The target is a DUF7352 domain-containing protein from Listeria.

Target sequence: MNLKIYKYPLAIKDSQVITLPAESTVLSIKNQHEVPVLYAAVNTACEIEGYVNIECRGTGQMLNGKEVTEITETLLFKNGNLVLHFFAQKFPQVVRPQIKNFEEENE

Starting nanobody (VHH), numbered sequentially along the chain: QVQLQESGGGLVQPGGSLRLSCAASGTTFRFKIVGWYRQAPGKERELVASIFGNGITNYAESVEGRFTISRDNVKNTLYLQMNSLKPEDTAMYYCRDYNDDSWGQGTQVTVSS

Predicted structure:
């Protein structure tokens, strides 16, 4: 097992899916230079694709009740003038979710 | 440890072409977000082109139509084909693995008559 910390850029949109090694653990989502970035511990020897669904909501936005709360992060952008709440699963799934993100940019 | 090694830079006349290569060791480019950045003297490093694990590419507006990013997963090598070069393309060009935040040492491209 060859564990390393990888990062993945996220879009600002209500829902997206990223692809990473299936043997990974989502650590956090942080603001890096005004970009929401997901950090994960990944097994770099794993050749099986995994998928993580990420939801993003603004303050006051209604939740749909399907948001995964295993990883939750509130990020401040634009010196606090934009506040976004990210929800993600901690572990990737090996079946691709039906939700498209980035026009397949990450997948 | 990941090591990225660029090559293919040099001096070329305006309108000329160069092909940059970036060889990786200690990692593979498969399923990664990899790309080329450049930095001219006194300027910030800027994205030139990137390619995602699914093959989707992204280009800076200033190079779109002239530059082509590609990847060979068997040779574990990233390429940048640069055509119709302009003096404004003069910069140090860097290979980057976005996912592990690693950079090569760079290769100089100089476009001058």
């Amino acid at each position: 097992m060859n564990l390393k910390i990888y990062k993945y850029p996220l879009a600002i949109k209500d829902s997206q899916v990223i692809t990473l090694p299936a043997e990974s653990t989502v650590l956090s989502i942080k603001n890096q230079h005004e970009v929401p970035v997901l950090y994960a511990a990944v097994n770099t020897a794993c050749e099986i694709e995994g998928y993580v669904n990420i939801e993003c909501r603004g303050t006051g936005q209604m939740l749909n009740g399907k948001e995964v709360t295993e990883i939750t992060e509130t990020l401040l952008f634009k010196n606090g003038n934009l506040v976004l709440h990210f929800f993600a699963q901690k572990f990737p799934q090996v079946v691709r979710p039906q939700i498209k993100n980035f026009e397949e940019e990450n997948e | 440890q990941v090591q990225l090694q660029e090559s293919g830079g040099g001096l070329v006349q305006p309108g000329g072409s160069l092909r940059l290569s970036c060889a990786a060791s200690g990692t593979t480019f498969r399923f990664k977000i990899v790309g080329w950045y450049r930095q001219a003297p006194g300027k910030e490093r800027e994205l030139v082109a990137s390619i995602f694990g699914n093959g989707i590419t992204n280009y800076a507006e200033s190079v779109e139509g002239r530059f082509t990013i590609s990847r060979d997963n068997v040779k574990n090598t990233l390429y940048l084909q640069m055509n119709s070069l302009k003096p404004e393309d003069t910069a140090m060009y860097y290979c980057r693995d976005y996912n592990d935040d690693s950079w090569g040492q760079g290769t100089q491209v100089t476009v001058s008559s």

All structures and changes in binding described here are computational predictions, and none has been measured.

## Mutant 1: F52T, I56K and D100W

Predicted binding strength for the F52T, I56K, D100W mutant is lower than for the starting design, which remains the incumbent. In that design, the binder's F52 in CDR2 rests against target N106, while I56 only grazes target E105. D100, in CDR3, forms a salt bridge with target K4 and lies against target Y6.

The substitutions remove an aromatic ring, add a positive charge and replace a small acid with a bulky indole. The mutant cannot be placed reliably on the target, so its new contacts are unknown and no single substitution can be blamed.

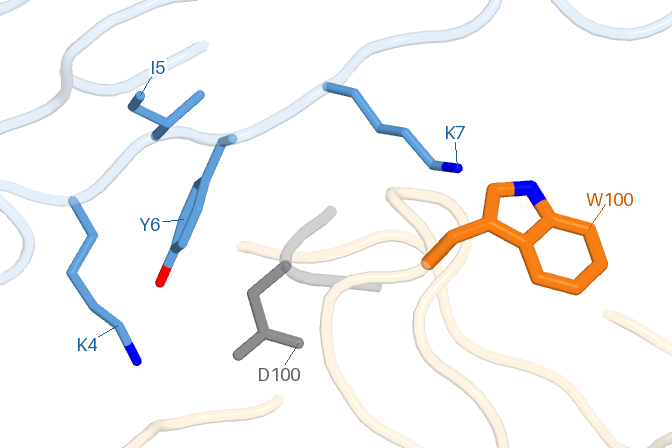
D100W laid onto the earlier design's pose near target K4, I5, Y6 and K7, with the old side chain in gray, the new one in orange and target residues in blue. Throughout, dashed lines are the polar contacts of just the one model drawn; a bond that most other predictions lack is treated as absent in the text.

## Mutant 2: T27F, F31Y and Y98S

Together, T27F, F31Y and Y98S are predicted to make the binder less potent than the incumbent. In CDR1, T27 has only a glancing contact with target Y6, and F31 leans on target E49. Y98, in CDR3, covers target K7, Y8 and P9, consecutive residues of a strand.

Again no dependable pose emerges. Losing the broad ring at position 98 is a plausible cause, but this mutant cannot separate it from the CDR1 changes. None of the three is kept.

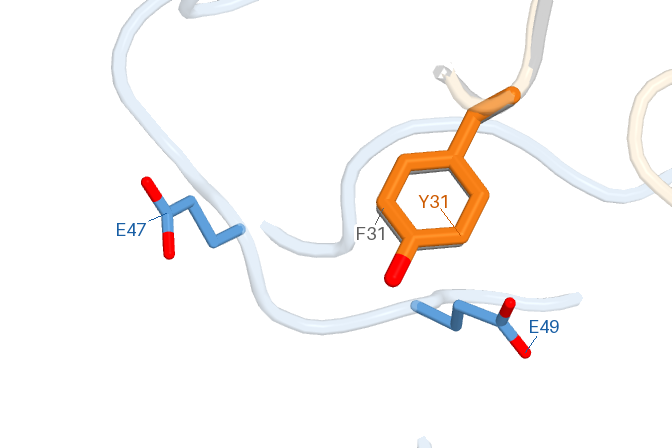
F31Y laid onto the earlier design's pose, beside target E47 and E49.

## Mutant 3: Y98L

Swapping in Y98L is expected to leave the nanobody a weaker binder. Leucine is hydrophobic, but it is branched and shorter than tyrosine, and it has no hydroxyl. A flat ring can lie against a proline and along the aliphatic stem of a lysine, which probably suits Y98 to target P9 and K7. With leucine the binder's position becomes uncertain, suggesting that hydrophobicity alone is not enough here. Y98 stays.

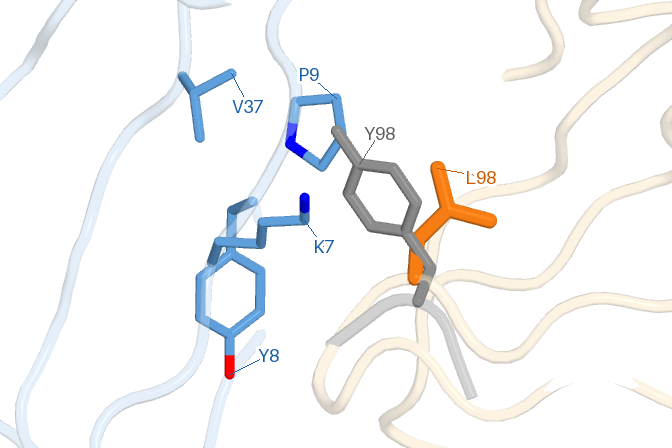
Y98L with target K7, Y8, P9 and V37.

## Mutant 4: D100L

The predicted binding outlook for D100L is negative relative to the incumbent. Leucine has a branched shape much like aspartate's and could in principle still touch target Y6, but it cannot form the salt bridge with target K4. The mutant has no well-defined pose. Since D100W also removed the carboxylate, a reasonable inference is that this site favors a negative charge over added hydrophobic surface. D100 is retained.

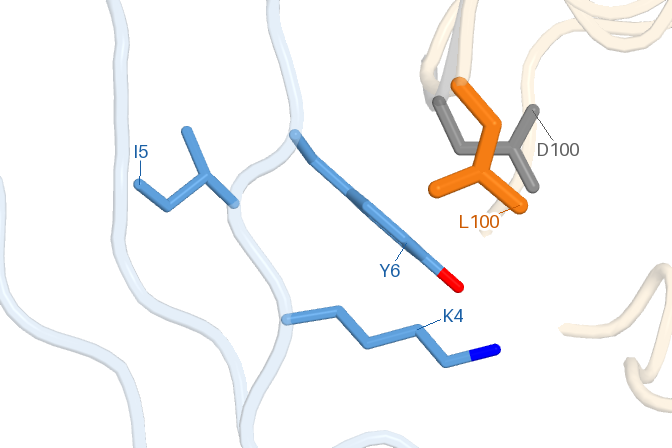
D100L with target K4, I5 and Y6.

## Mutant 5: Y98S

Here Y98S is examined alone, and modelled binding is diminished by it. Serine keeps a hydroxyl but holds it close to the backbone, with no ring to spread over target K7, Y8 and P9. No reliable pose is found. This substitution is therefore unfavorable even without the CDR1 changes of mutant 2, and the starting design is still the incumbent.

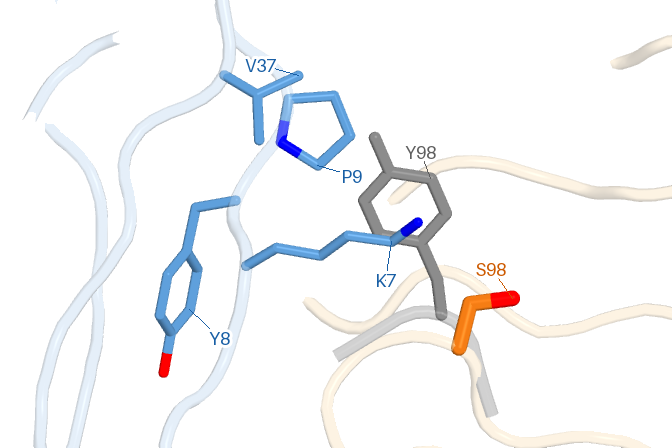
Y98S with target K7, Y8, P9 and V37.

## Mutant 6: F31R

Computed binding strength for the F31R mutant is higher than for the incumbent. The binder's F31 lies against target E49 but offers nothing to its charge. R31 preserves that contact, forms salt bridges with both E49 and target E47 in the adjoining loop, and hydrogen bonds to the E47 backbone.

Arginine appears to suit this acidic patch because its long stem can still pack while its guanidinium group supplies positive charge and hydrogen bond donors. The F31R mutant becomes the incumbent.

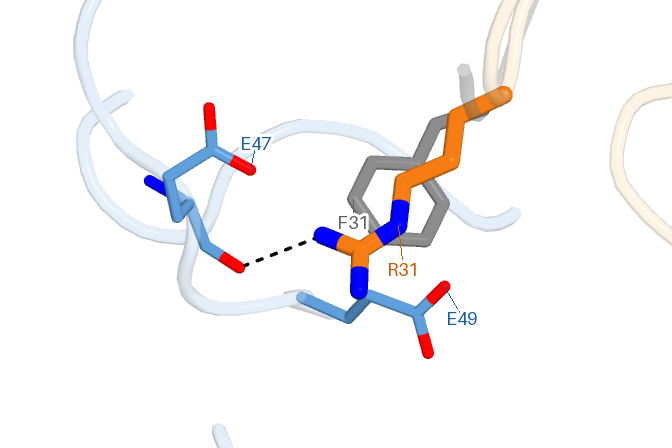
F31R with target E47 and E49.

## Mutant 7: D100E

D100E is predicted to make the binder more potent than the incumbent. In the model of the F31R design, D100 touches target Y6 but no longer shows the salt bridge with target K4. E100 restores that bridge, stays against Y6 and adds a hydrogen bond to it.

The charge is unchanged, so the likely advantage is reach: an extra methylene lets the carboxylate meet both partners. This agrees with the poorer predictions for leucine and tryptophan, neither of which is acidic. D100E is carried forward with F31R.

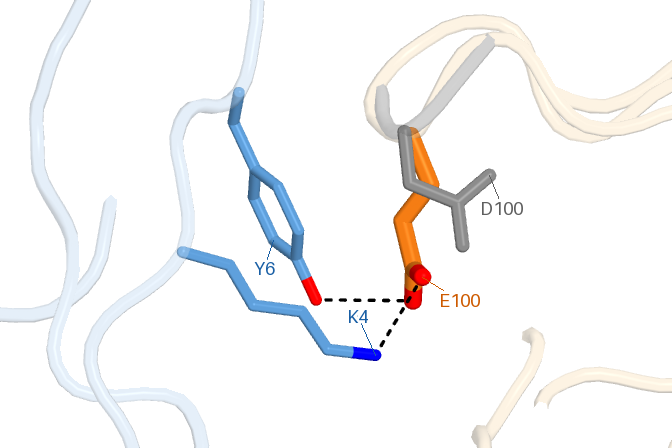
D100E with target K4 and Y6.

## Mutant 8: N54Y

Introducing N54Y is expected to yield a weaker binder. In the incumbent, N54 of CDR2 only brushes target E103, near the C terminus. The larger Y54 settles against target T19 and E49, so the side chain gains contact even as the design loses ground. The contacts do not explain this result, and they show that touching more of the target need not be an improvement. N54 is kept.

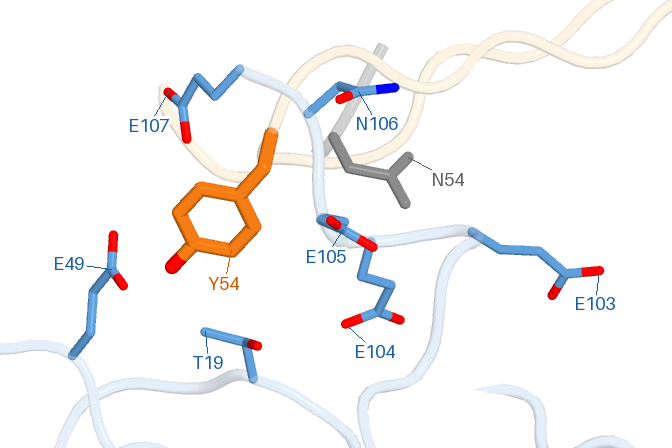
N54Y with target T19, E49 and the stretch from E103 to E107.

## Mutant 9: N99Y

For N99Y, the computed binding outlook is strongly negative. The binder's N99, in CDR3, sits against target Y6. Its main chain hydrogen bonds to the main chain of target K7, and its side chain also bonds to that backbone.

Tyrosine could in principle keep the main-chain bond, but it lacks the short amide and needs much more room. The mutant cannot be positioned with confidence, perhaps because the ring disturbs the close approach of CDR3 to the target strand. The incumbent stands.

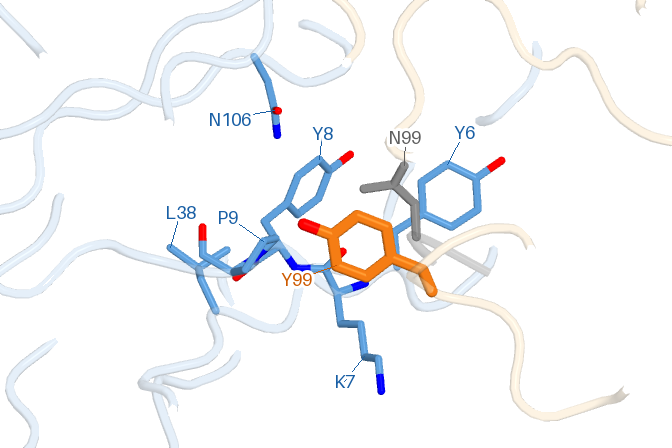
N99Y laid onto the earlier design's pose, among target Y6, K7, Y8 and P9.

## Mutant 10: Y98A

With Y98A, predicted binding to the target is greatly diminished. Alanine leaves only a methyl group where the tyrosine ring covered target K7, Y8 and P9, and no trustworthy pose remains. The incumbent now carries R31 and E100, yet these evidently cannot make up for the loss. Together with the leucine and serine results, this points to Y98 as an anchor of the interface, and it is retained.

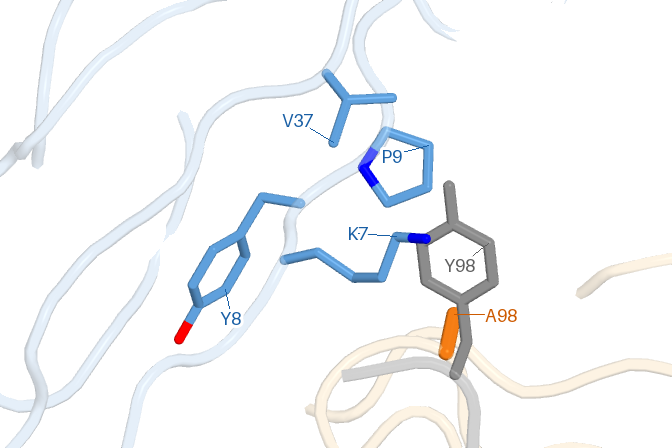
Y98A with target K7, Y8, P9 and V37.

## Mutant 11: F52Y, G53R and R96H

Binding strength for the F52Y, G53R, R96H mutant is predicted to exceed the incumbent's. The most visible change is at position 53 in CDR2, where glycine scarcely reaches target E107. R53 lies against target T19 and E107, forms salt bridges with E49 and E107, and makes a main-chain hydrogen bond with the E107 backbone. It thus links the target's strands to its acidic tail.

The other positions lose contact. F52 rests on target E104 in the incumbent, whereas Y52 only skims N106 and E107. R96 in CDR3 sits close to the like-charged target K7, whereas the mostly neutral H96 has no persistent partner. Both the new salt bridges and relief of that repulsion could help, but their shares cannot be separated. All three substitutions enter the incumbent.

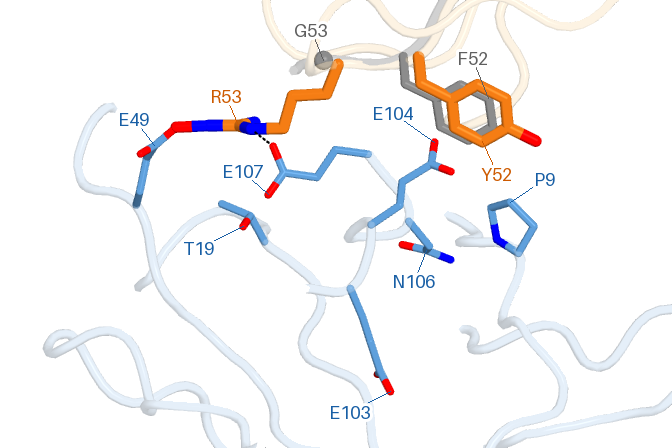
G53R and F52Y with target residues including T19, E49, E104, N106 and E107.

## Mutant 12: N99W

N99W is expected to make the binder far less potent than the incumbent. Tryptophan replaces the compact amide that lies beside target Y6 and bonds to the K7 backbone, and the model gives no settled pose. Both aromatics tried here fare badly, suggesting that the site needs a small hydrogen-bonding side chain. Whether bulk or loss of the amide matters more remains open. N99 stays.

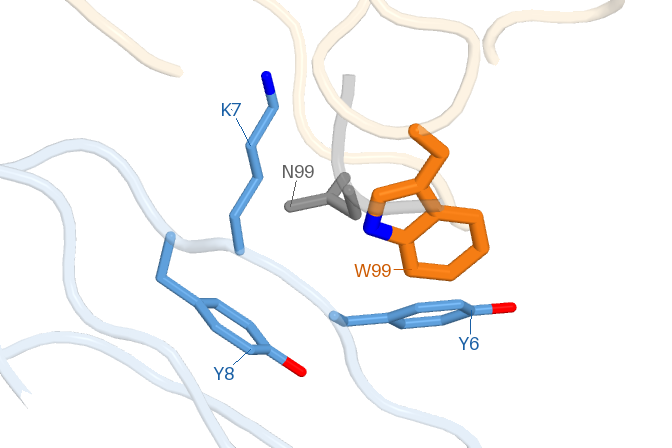
N99W with target Y6, K7 and Y8.

## Mutant 13: R53Q

Swapping in R53Q leaves a weaker binder in the prediction. Q53 hydrogen bonds to the backbone of target T19, but the salt bridges with E49 and E107 disappear, as does the main-chain bond to E107. The binder's R31 also shifts its packing from target E49 to E47.

Glutamine is polar and fairly long but uncharged, so the comparison suggests that arginine's charge and reach matter at this site. It supports a contribution from R53 in mutant 11, and arginine is kept.

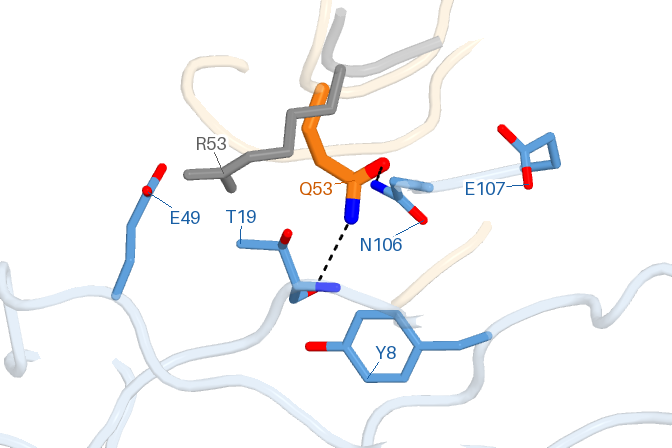
R53Q with target residues including T19, E49 and E107.

## Mutant 14: R31Y

The modelled outlook for R31Y is unfavorable to binding. In the incumbent, R31 lies along target E49, forms a salt bridge with it and hydrogen bonds to the backbone of target E47. Y31 retains only a faint contact with E49. Arginine has now outperformed both phenylalanine and tyrosine here, consistent with an acidic patch that prefers a flexible cation to a ring. The incumbent is unchanged.

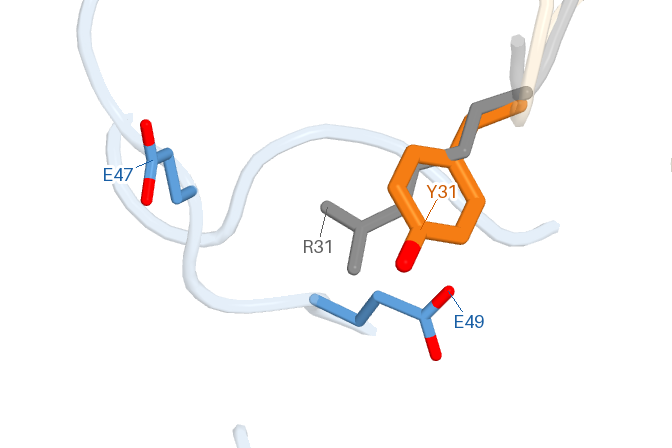
R31Y with target E47 and E49.

## Mutant 15: Y98K

When Y98K is examined, computed binding is sharply reduced. Lysine is long, but it has no flat face to lay over target K7, Y8 and P9, and it would bring a positive charge near K7. The pose is too uncertain to show whether repulsion occurs. Because uncharged replacements also do poorly, loss of the tyrosine's packing is the simpler explanation. Y98 remains.

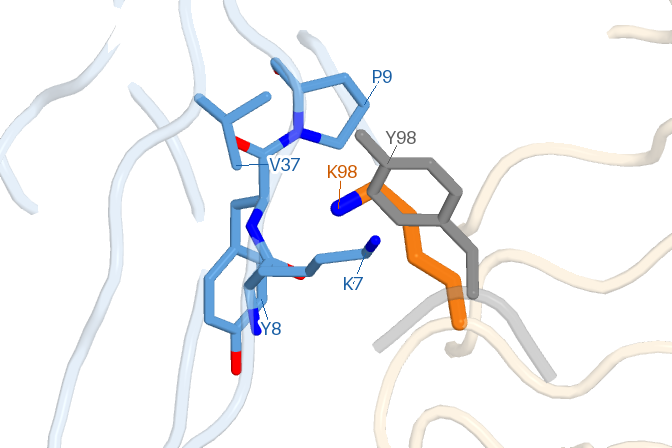
Y98K laid onto the earlier design's pose, near target K7, Y8, P9 and V37.

## Mutant 16: R53F, I56V and Y98F

Predicted binding strength for the R53F, I56V, Y98F mutant is far below the incumbent's. F53 still touches target T19 but gives up the interactions with E49 and E107. Position 56 has no lasting target contact as either isoleucine or valine. F98 keeps a ring, yet it only grazes target K7 and P9. Meanwhile the binder's R31 moves against target E47 and loses both its packing and its salt bridge with E49.

Several parts of the interface loosen at once, so the loss cannot be assigned to one substitution. In particular, this mutant does not establish that the Y98 hydroxyl is essential. None of these changes is adopted.

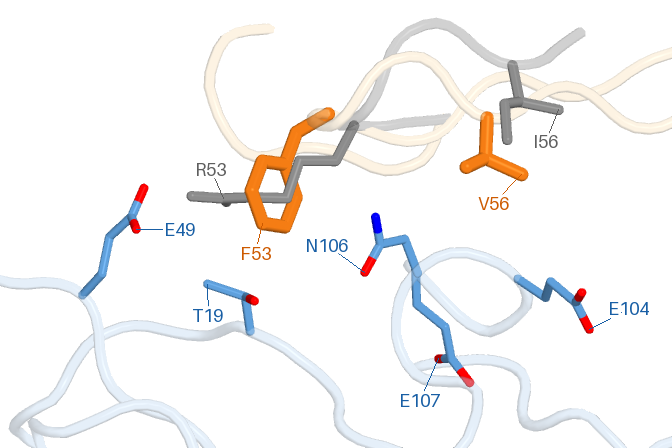
R53F and I56V with target T19, E49, E104, N106 and E107.

## The resulting design

The best design is mutant 11, which carries F31R, F52Y, G53R, R96H and D100E. It is predicted to bind far better than the starting nanobody, although confidence in its modelled interface is only moderate.

Final sequence: QVQLQESGGGLVQPGGSLRLSCAASGTTFRRKIVGWYRQAPGKERELVASIYRNGITNYAESVEGRFTISRDNVKNTLYLQMNSLKPEDTAMYYCHDYNEDSWGQGTQVTVSS

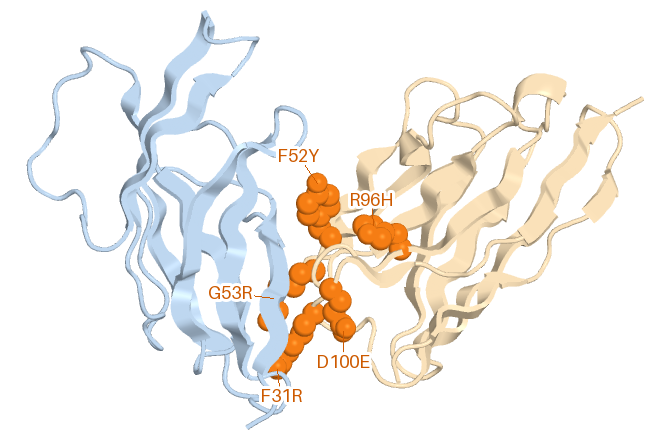
The whole final complex, with the target in pale blue, the binder in pale orange and the side chains that differ from the start as orange spheres.

## What the target wants from a binder

The predictions favor a CDR3 that fits closely along the target strand from K4 to P9. That means tyrosine at binder position 98 to cover target K7, Y8 and P9, asparagine at 99 to bond with the K7 backbone, and glutamate at 100 to reach K4 and Y6. The binder's D101 pairs with target K7, while its K32 and I33 rest against target Y6 and P9, though these three positions were never varied.

Toward the target's acidic residues, the predictions favor long, positively charged side chains: arginine at binder position 31 for E47 and E49, and arginine at 53 for E49 and E107. Y52 and H96 belong to the best design, but their individual value is untested.

The predictions argue against replacing the ring at 98 with a small, aliphatic or basic side chain, placing large aromatics at 99, removing the acid at 100, putting tyrosine at 54, or exchanging either arginine for a neutral residue.